The site on the sulfur reduction protein DsrE from Nitrospirota poses a problem of mixed chemistry. Aromatic and leucine side chains lie beside a cluster of helix-borne carboxylates, with arginines nearby, so a binder must cover nonpolar surface while accommodating charges of both signs. The binders ranked here are variants of a nanobody (VHH), and residues are numbered sequentially along each chain rather than by an antibody scheme.

Target sequence: MSRYLVVASRDIAEYKGGDSLFDLSESLGKNQGNVFLFLVENGVLCARENSHFSSRMTDLASVGIQILADDVSCRARGIRRLTPGVHFSGMDELADAIGLGFDNIYWY

Starting nanobody sequence: QVQLVESGGGVVQPGRSLRLSCAASGFTESTRKAGWYRQAPGKQRELVASILINIQVINYADSVKGRFTISRDNSKNTMYLQMNSLKPEDTAVYYCATKERSYLDGTDSDHWGQGTQVTVSS

Computed backbone of the complex, before any changes:
């Protein structure tokens, strides 16, 4: 039973290799167990309700990927509504989760 | 307003089991953490078990790992603590608690139950 954390801090729309974040998360979720995708800083932009990426994010959530957006980063960017399947969280919750251990942590 | 009521405490012999219940008026979308704490006489209150609600991660104190299990029944708004293989060191008042956070404005609040006594003795 593997637990993976993927932390994303960059705006997917600005980064040409950004789709690999979603592909890695999906691959880990299908083959390895529990995946947490944690969005911080500019990484939260893709999680806005009705963003260009909303369909992809909803698909990831539907296969069991837990997608979390940092509330401080969202407030700083005026994001008050998230795509279905994405939930607000915070850096204190991430710290608590890391303290419990992950088999691997990927930083984007 | 979250209201929390514990039940299921009592006096038991070492090696026996108890199941504590925490009835909540409602876990909300603002509830980020819920759990059980205990306080023995003359000691500080300590975490026993907790759940990070949005990410469903469970944490146990080292002293109870393998013996205690936290769970929830969402249909009854109830959280449970199954306590197996009880030891005299588990004697304490047990509290359920929630941590609420308004993600849109960043404000926090904590809510506590009144506590239920668990006594493990011969």
């Amino acid at each position: 039973m593997s637990r993976y954390l993927v932390v994303a801090s960059r705006d997917i729309a600005e980064y040409k290799g950004g789709d690999s974040l979603f592909d890695l998360s999906e691959s880990l979720g299908k083959n390895q167990g529990n995946v947490f995708l944690f969005l911080v800083e500019n990484g939260v932009l893709c999680a806005r309700e009705n963003s260009h990426f909303s369909s992809r994010m909803t698909d990831l959530a539907s296969v069991g990927i837990q997608i979390l957006a940092d509330d401080v980063s969202c407030r700083a960017r005026g994001i008050r509504r998230l795509t279905p399947g994405v939930h607000f969280s915070g850096m204190d919750e991430l710290a608590d989760a890391i303290g419990l251990g992950f088999d691997n942590i990927y930083w984007y | 307003q979250v209201q929390l009521v514990e039940s299921g405490g009592g006096v038991v012999q070492p090696g026996r089991s108890l199941r504590l219940s925490c009835a909540a008026s409602g876990f909300t979308e603002s509830t980020r953490k819920a759990g059980w704490y205990r306080q023995a006489p003359g000691k500080q209150r300590e975490l026993v078990a907790s759940i990070l609600i949005n990410i469903q991660v469970i944490n146990y104190a080292d002293s109870v790992k393998g013996r205690f299990t936290i769970s929830r029944d969402n249909s009854k708004n109830t959280m449970y603590l199954q306590m197996n293989s009880l030891k005299p060191e588990d004697t304490a008042v047990y509290y359920c608690a929630t941590k609420e956070r308004s993600y849109l404005d960043g404000t926090d609040s904590d809510h506590w139950g009144q506590g239920t006594q668990v006594t493990v003795s011969s």

All structures and all effects of sequence changes are inferred from computational predictions rather than measured. Each mutant carries one replacement made in the running best, which is initially the starting nanobody.

## Mutant 1: R32H

Once R32H is introduced in CDR1, the nanobody is predicted to become a tighter binder. R32 forms a salt bridge with target D92 and rests against E93, whereas histidine keeps only the E93 contact. Binder N54 moves its hydrogen bond from the backbone of target F88 to E93, and binder L52 and Y103 gain packing against target L100 and E93, respectively. These adjustments may outweigh the lost ion pair. R32H is carried forward.

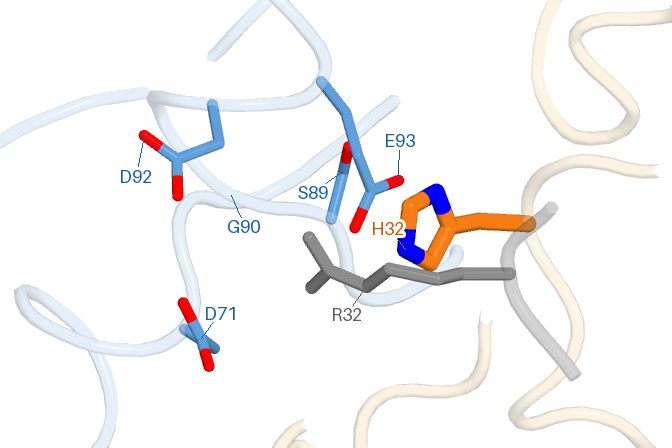
R32H near target D92 and E93, with the old side chain in gray, the new one in orange and target residues in blue. In every panel, a dashed line is a polar contact in that particular model; the description keeps to bonds found in a majority of the models.

## Mutant 2: R101Y

Following R101Y in CDR3, the modelled complex is far less stable. R101 pairs with target D71, despite lying near the like charge of target R75. Tyrosine cannot form that salt bridge, a plausible cause, although the mutant has no reliable bound structure to inspect.

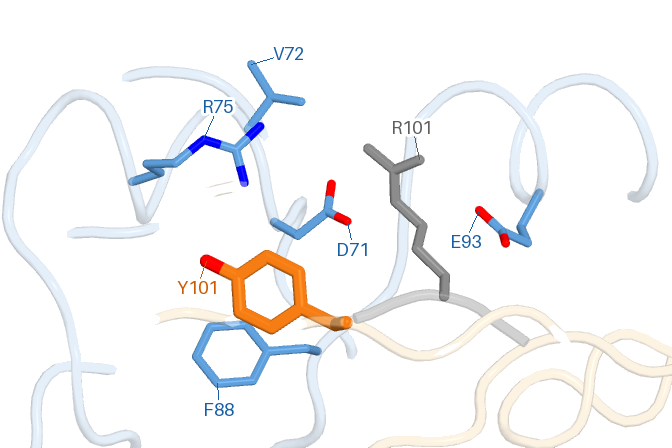
R101Y with target D71, R75 and E93.

## Mutant 3: D105I

If the nanobody is edited by D105I in CDR3, it is expected to bind much less strongly. D105 only grazes target R75, and the mutant cannot be placed on the target with confidence. So slight a contact does not explain the loss, but a hydrophobic side chain here may disturb the loop.

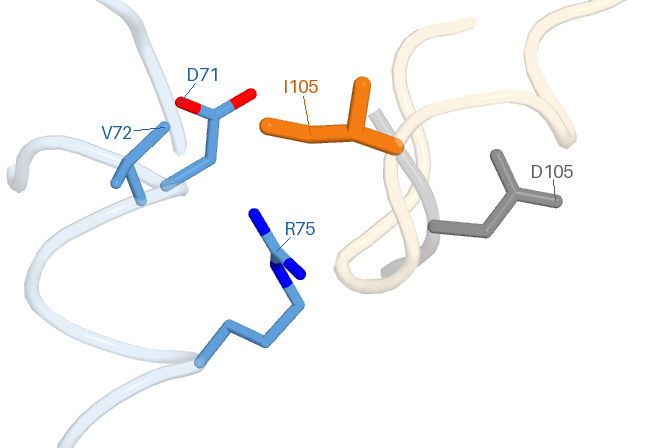
D105I with target D71, V72 and R75.

## Mutant 4: L104D

Once L104D is introduced in CDR3, predicted binding is neither appreciably tighter nor weaker. Leucine lies against target R80 and F88, whereas aspartate merely brushes R80. Some CDR2 packing is also lost, but binder R101 gains a salt bridge with target D92 and moves clear of R75, which may compensate. The running best keeps L104.

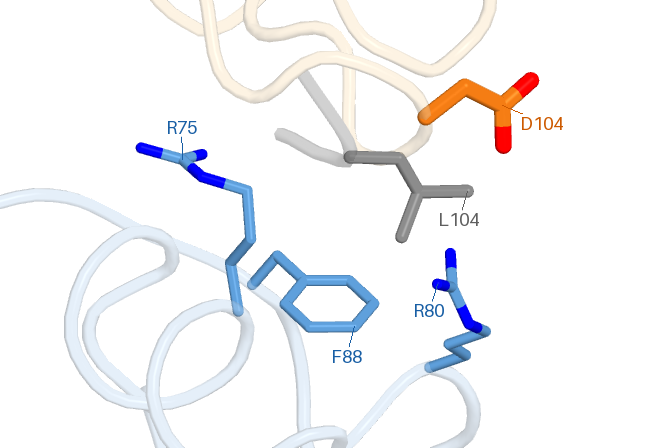
L104D with target R75, R80 and F88.

## Mutant 5: Y103R

Following Y103R in CDR3, the complex is predicted to be far less stable. Y103 contacts target D71, F88, S89 and E93, and forms hydrogen bonds with E93 and, through its backbone, with R75. No dependable binding mode emerges for arginine, suggesting that a positive charge cannot stand in for the phenolic ring even beside acidic residues.

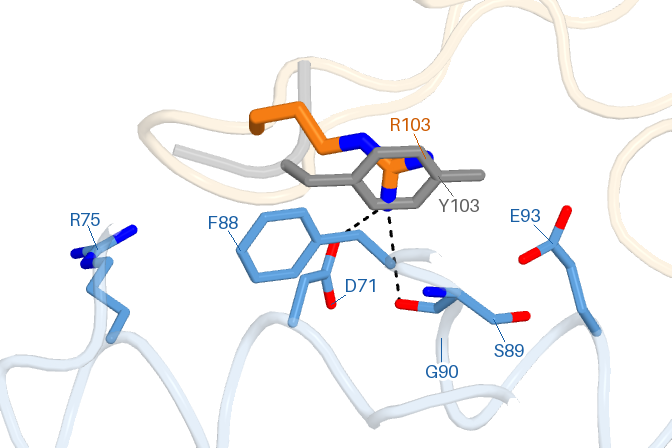
Y103R with target D71, R75, F88, S89 and E93.

## Mutant 6: D105T

If the nanobody is edited by D105T, it is expected to bind more strongly. Threonine, like aspartate, makes only marginal contact with target R75, so the contacts offer no explanation. Threonine and isoleucine are both neutral and β-branched, and their opposite outcomes suggest that small size or polarity matters here. D105T joins R32H in the running best.

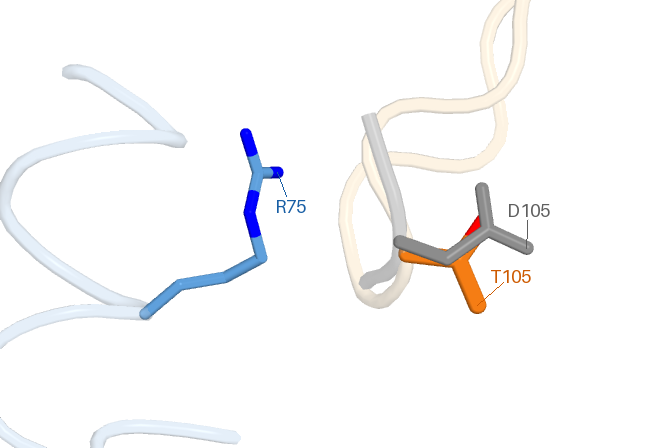
D105T with target R75.

## Mutant 7: S102G

Once S102G is introduced in CDR3, the nanobody becomes a much weaker binder in the prediction. Both serine and glycine scarcely reach target R75, leaving the loss unexplained by contacts. Glycine permits more backbone conformations and may loosen the segment between binder R101 and Y103.

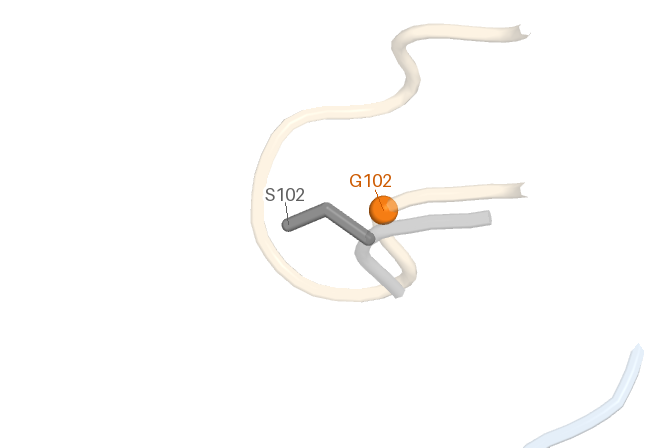
S102G, with no target residue close enough to be drawn.

## Mutant 8: L104I

Following L104I, the computed complex is far less stable. Isoleucine retains the packing of leucine against target R80 and F88, and binder R101 even gains a salt bridge with target E93, so the contacts do not account for the result. Since aspartate is tolerated in an earlier background, branching next to the backbone may be the difficulty.

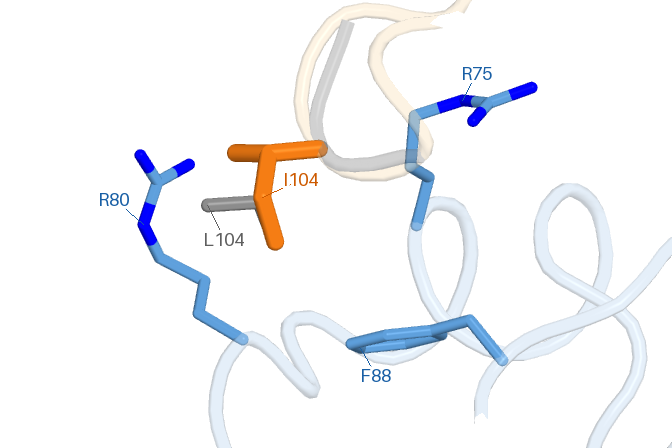
L104I with target R75, R80 and F88.

## Mutant 9: N54D

If the nanobody is edited by N54D in CDR2, it is predicted to bind much less strongly. N54 forms a hydrogen bond with target E93. Aspartate instead contacts and hydrogen-bonds to target S89, placing its negative charge near E93, which loses its hydrogen bond with binder Y103 and gains one with binder H32. Repulsion between the carboxylates is a likely cause.

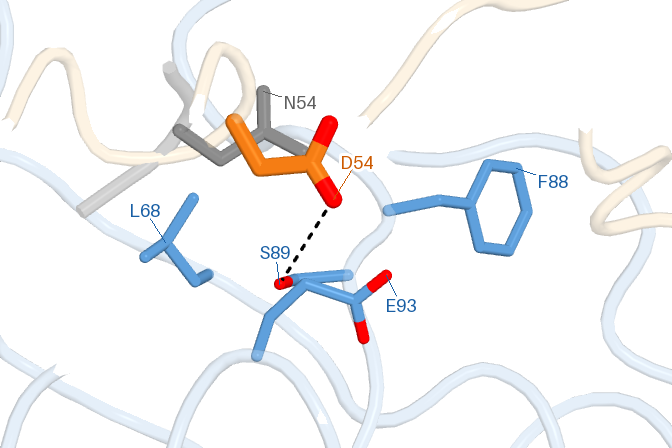
N54D with target L68, F88, S89 and E93.

## Mutant 10: R101H

Once R101H is introduced, predicted binding becomes much weaker. In the running best, R101 forms salt bridges with both target D71 and D92, while the placement of the histidine mutant is uncertain. Histidine is shorter and mostly uncharged at neutral pH, so, like tyrosine, it probably cannot satisfy these carboxylates.

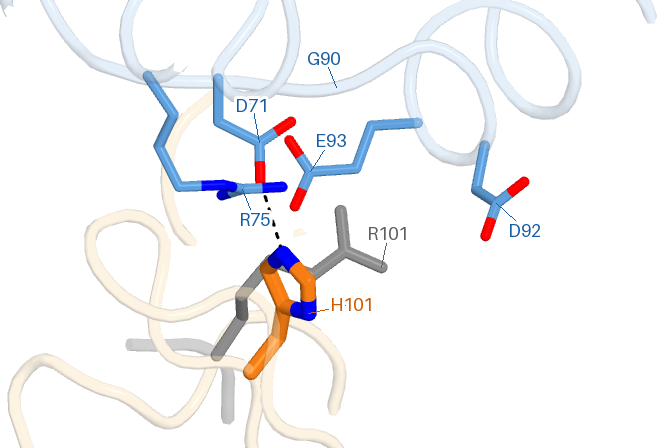
R101H with target D71, R75, D92 and E93.

## Mutant 11: Y103G

Following Y103G, the modelled complex is much less stable. The packing and hydrogen bonds of tyrosine give way to faint contact with target V72 and D92. The nanobody shifts on the target, and binder L104 leaves target R80 and F88. Together with Y103R, this suggests that the ring anchors CDR3.

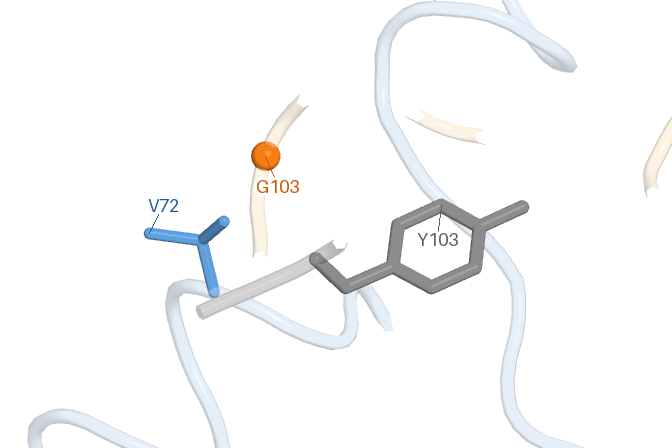
Y103G with target V72, the old binder laid onto the new pose.

## Mutant 12: G106I

If the nanobody is edited by G106I in CDR3, it is expected to bind far less strongly. Glycine lies just within reach of target D71 and R75, but isoleucine finds no consistent partner. Contacts rearrange elsewhere, with binder L52, N54 and N59 losing interactions with target A97, E93 and L100, respectively. The loop may need the compactness or backbone freedom of glycine.

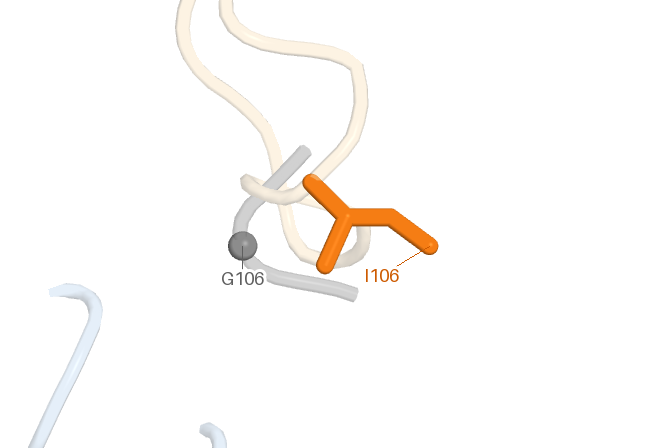
G106I, with the old binder laid onto the new pose and no target residue near enough to be drawn.

## Mutant 13: I55Y

Once I55Y is introduced in CDR2, the nanobody is predicted to become a tighter binder. Tyrosine preserves the backbone hydrogen bond to target R3 and the packing against E93, L94 and A97. It gives up target F102 but adds F36, L68 and a hydrogen bond to S89. Target E93 also exchanges its hydrogen bond with binder N54 for a salt bridge with binder R101. A large ring with a polar tip appears to suit this mostly nonpolar patch, and I55Y is carried forward.

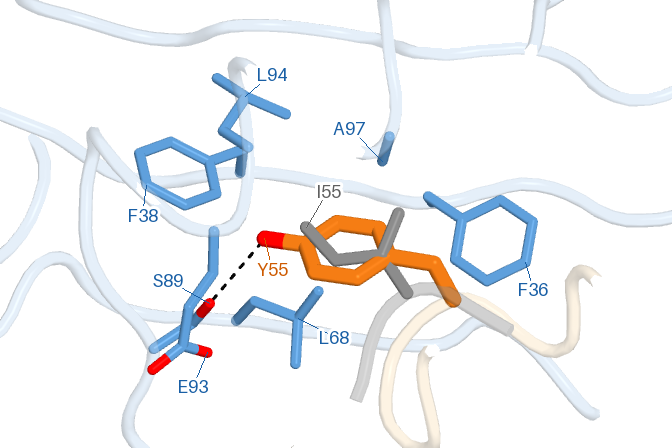
I55Y with target F36, L68, S89, E93, L94 and A97.

## Mutant 14: R101N

Following R101N, the predicted complex is less stable. R101 now forms salt bridges with target D71, D92 and E93, whereas the short, neutral asparagine only skims D71 and E93. Polarity alone seems insufficient to replace the charge and reach of arginine.

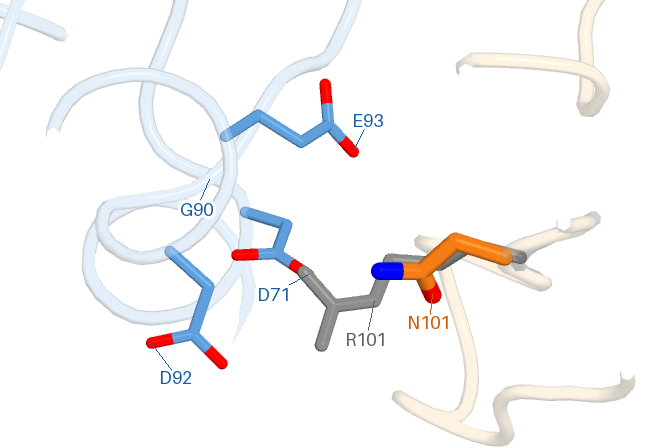
R101N with target D71, D92 and E93.

## Mutant 15: Y55D

If the nanobody is edited by Y55D, it is expected to bind much less strongly. Aspartate keeps none of the contacts of tyrosine and makes no lasting ones of its own. The nanobody repositions, so that binder K33 pairs with target D96 while binder L52 leaves target A97 and L100. The lost ring and the cost of burying a carboxylate near target E93 probably both contribute.

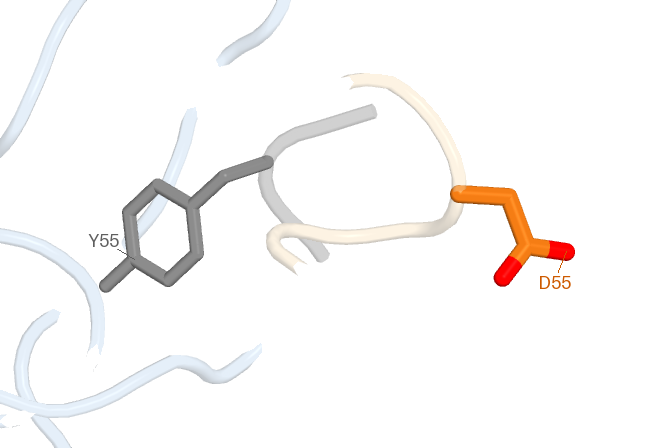
Y55D, with the old binder laid onto the new pose and no target residue within drawing distance.

## Mutant 16: N59Y

Once N59Y is introduced in CDR2, predicted binding is about as tight as before. Asparagine and tyrosine both lean on target L100, and the larger ring finds no additional partner. The running best keeps N59.

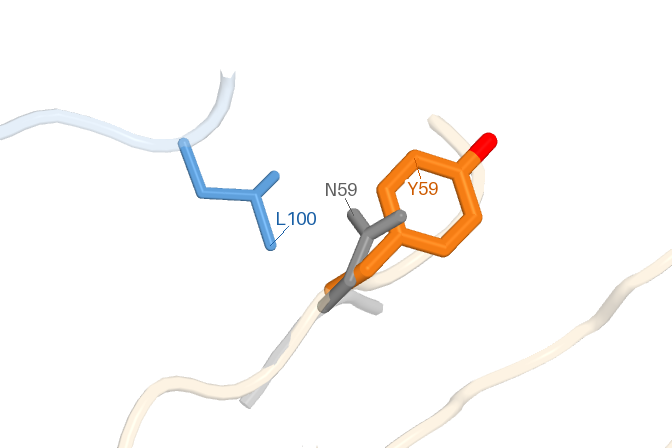
N59Y with target L100.

## Final design and requirements of the site

The best design overall combines R32H, I55Y and D105T. It is predicted to bind far more strongly than the starting nanobody, and its interface is modelled with confidence.

Final nanobody sequence: QVQLVESGGGVVQPGRSLRLSCAASGFTESTHKAGWYRQAPGKQRELVASILINYQVINYADSVKGRFTISRDNSKNTMYLQMNSLKPEDTAVYYCATKERSYLTGTDSDHWGQGTQVTVSS

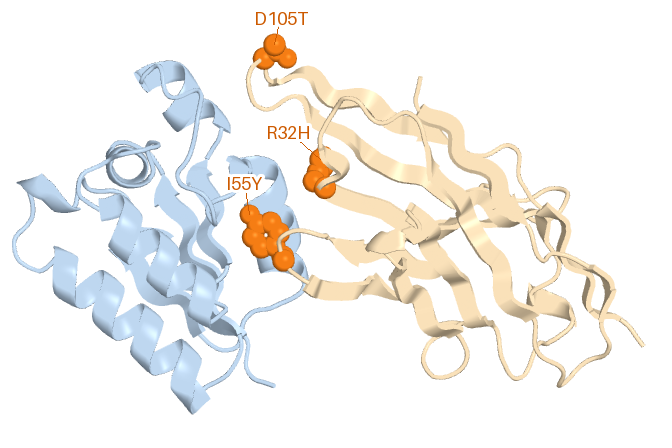
The whole final complex, with the target in pale blue, the binder in pale orange and the side chains that differ from the start as orange spheres.

The predictions favor an interface carried by binder positions 55, 101 and 103. Tyrosine at 55 covers target F36, L68, L94 and A97 while hydrogen-bonding to S89. Arginine at 101 supplies a long, positive side chain for target D71, D92 and E93. Tyrosine at 103 combines packing against target F88 with a hydrogen bond to E93.

Around these anchors, the predictions prefer histidine to arginine at binder position 32 and favor small residues in CDR3, namely serine at 102, threonine at 105 and glycine at 106. Position 59 accepts asparagine or tyrosine, and position 104 leucine or aspartate. The changes to avoid are aspartate at 54 or 55, loss of the charge at 101 or the ring at 103, glycine at 102, and isoleucine at 104, 105 or 106.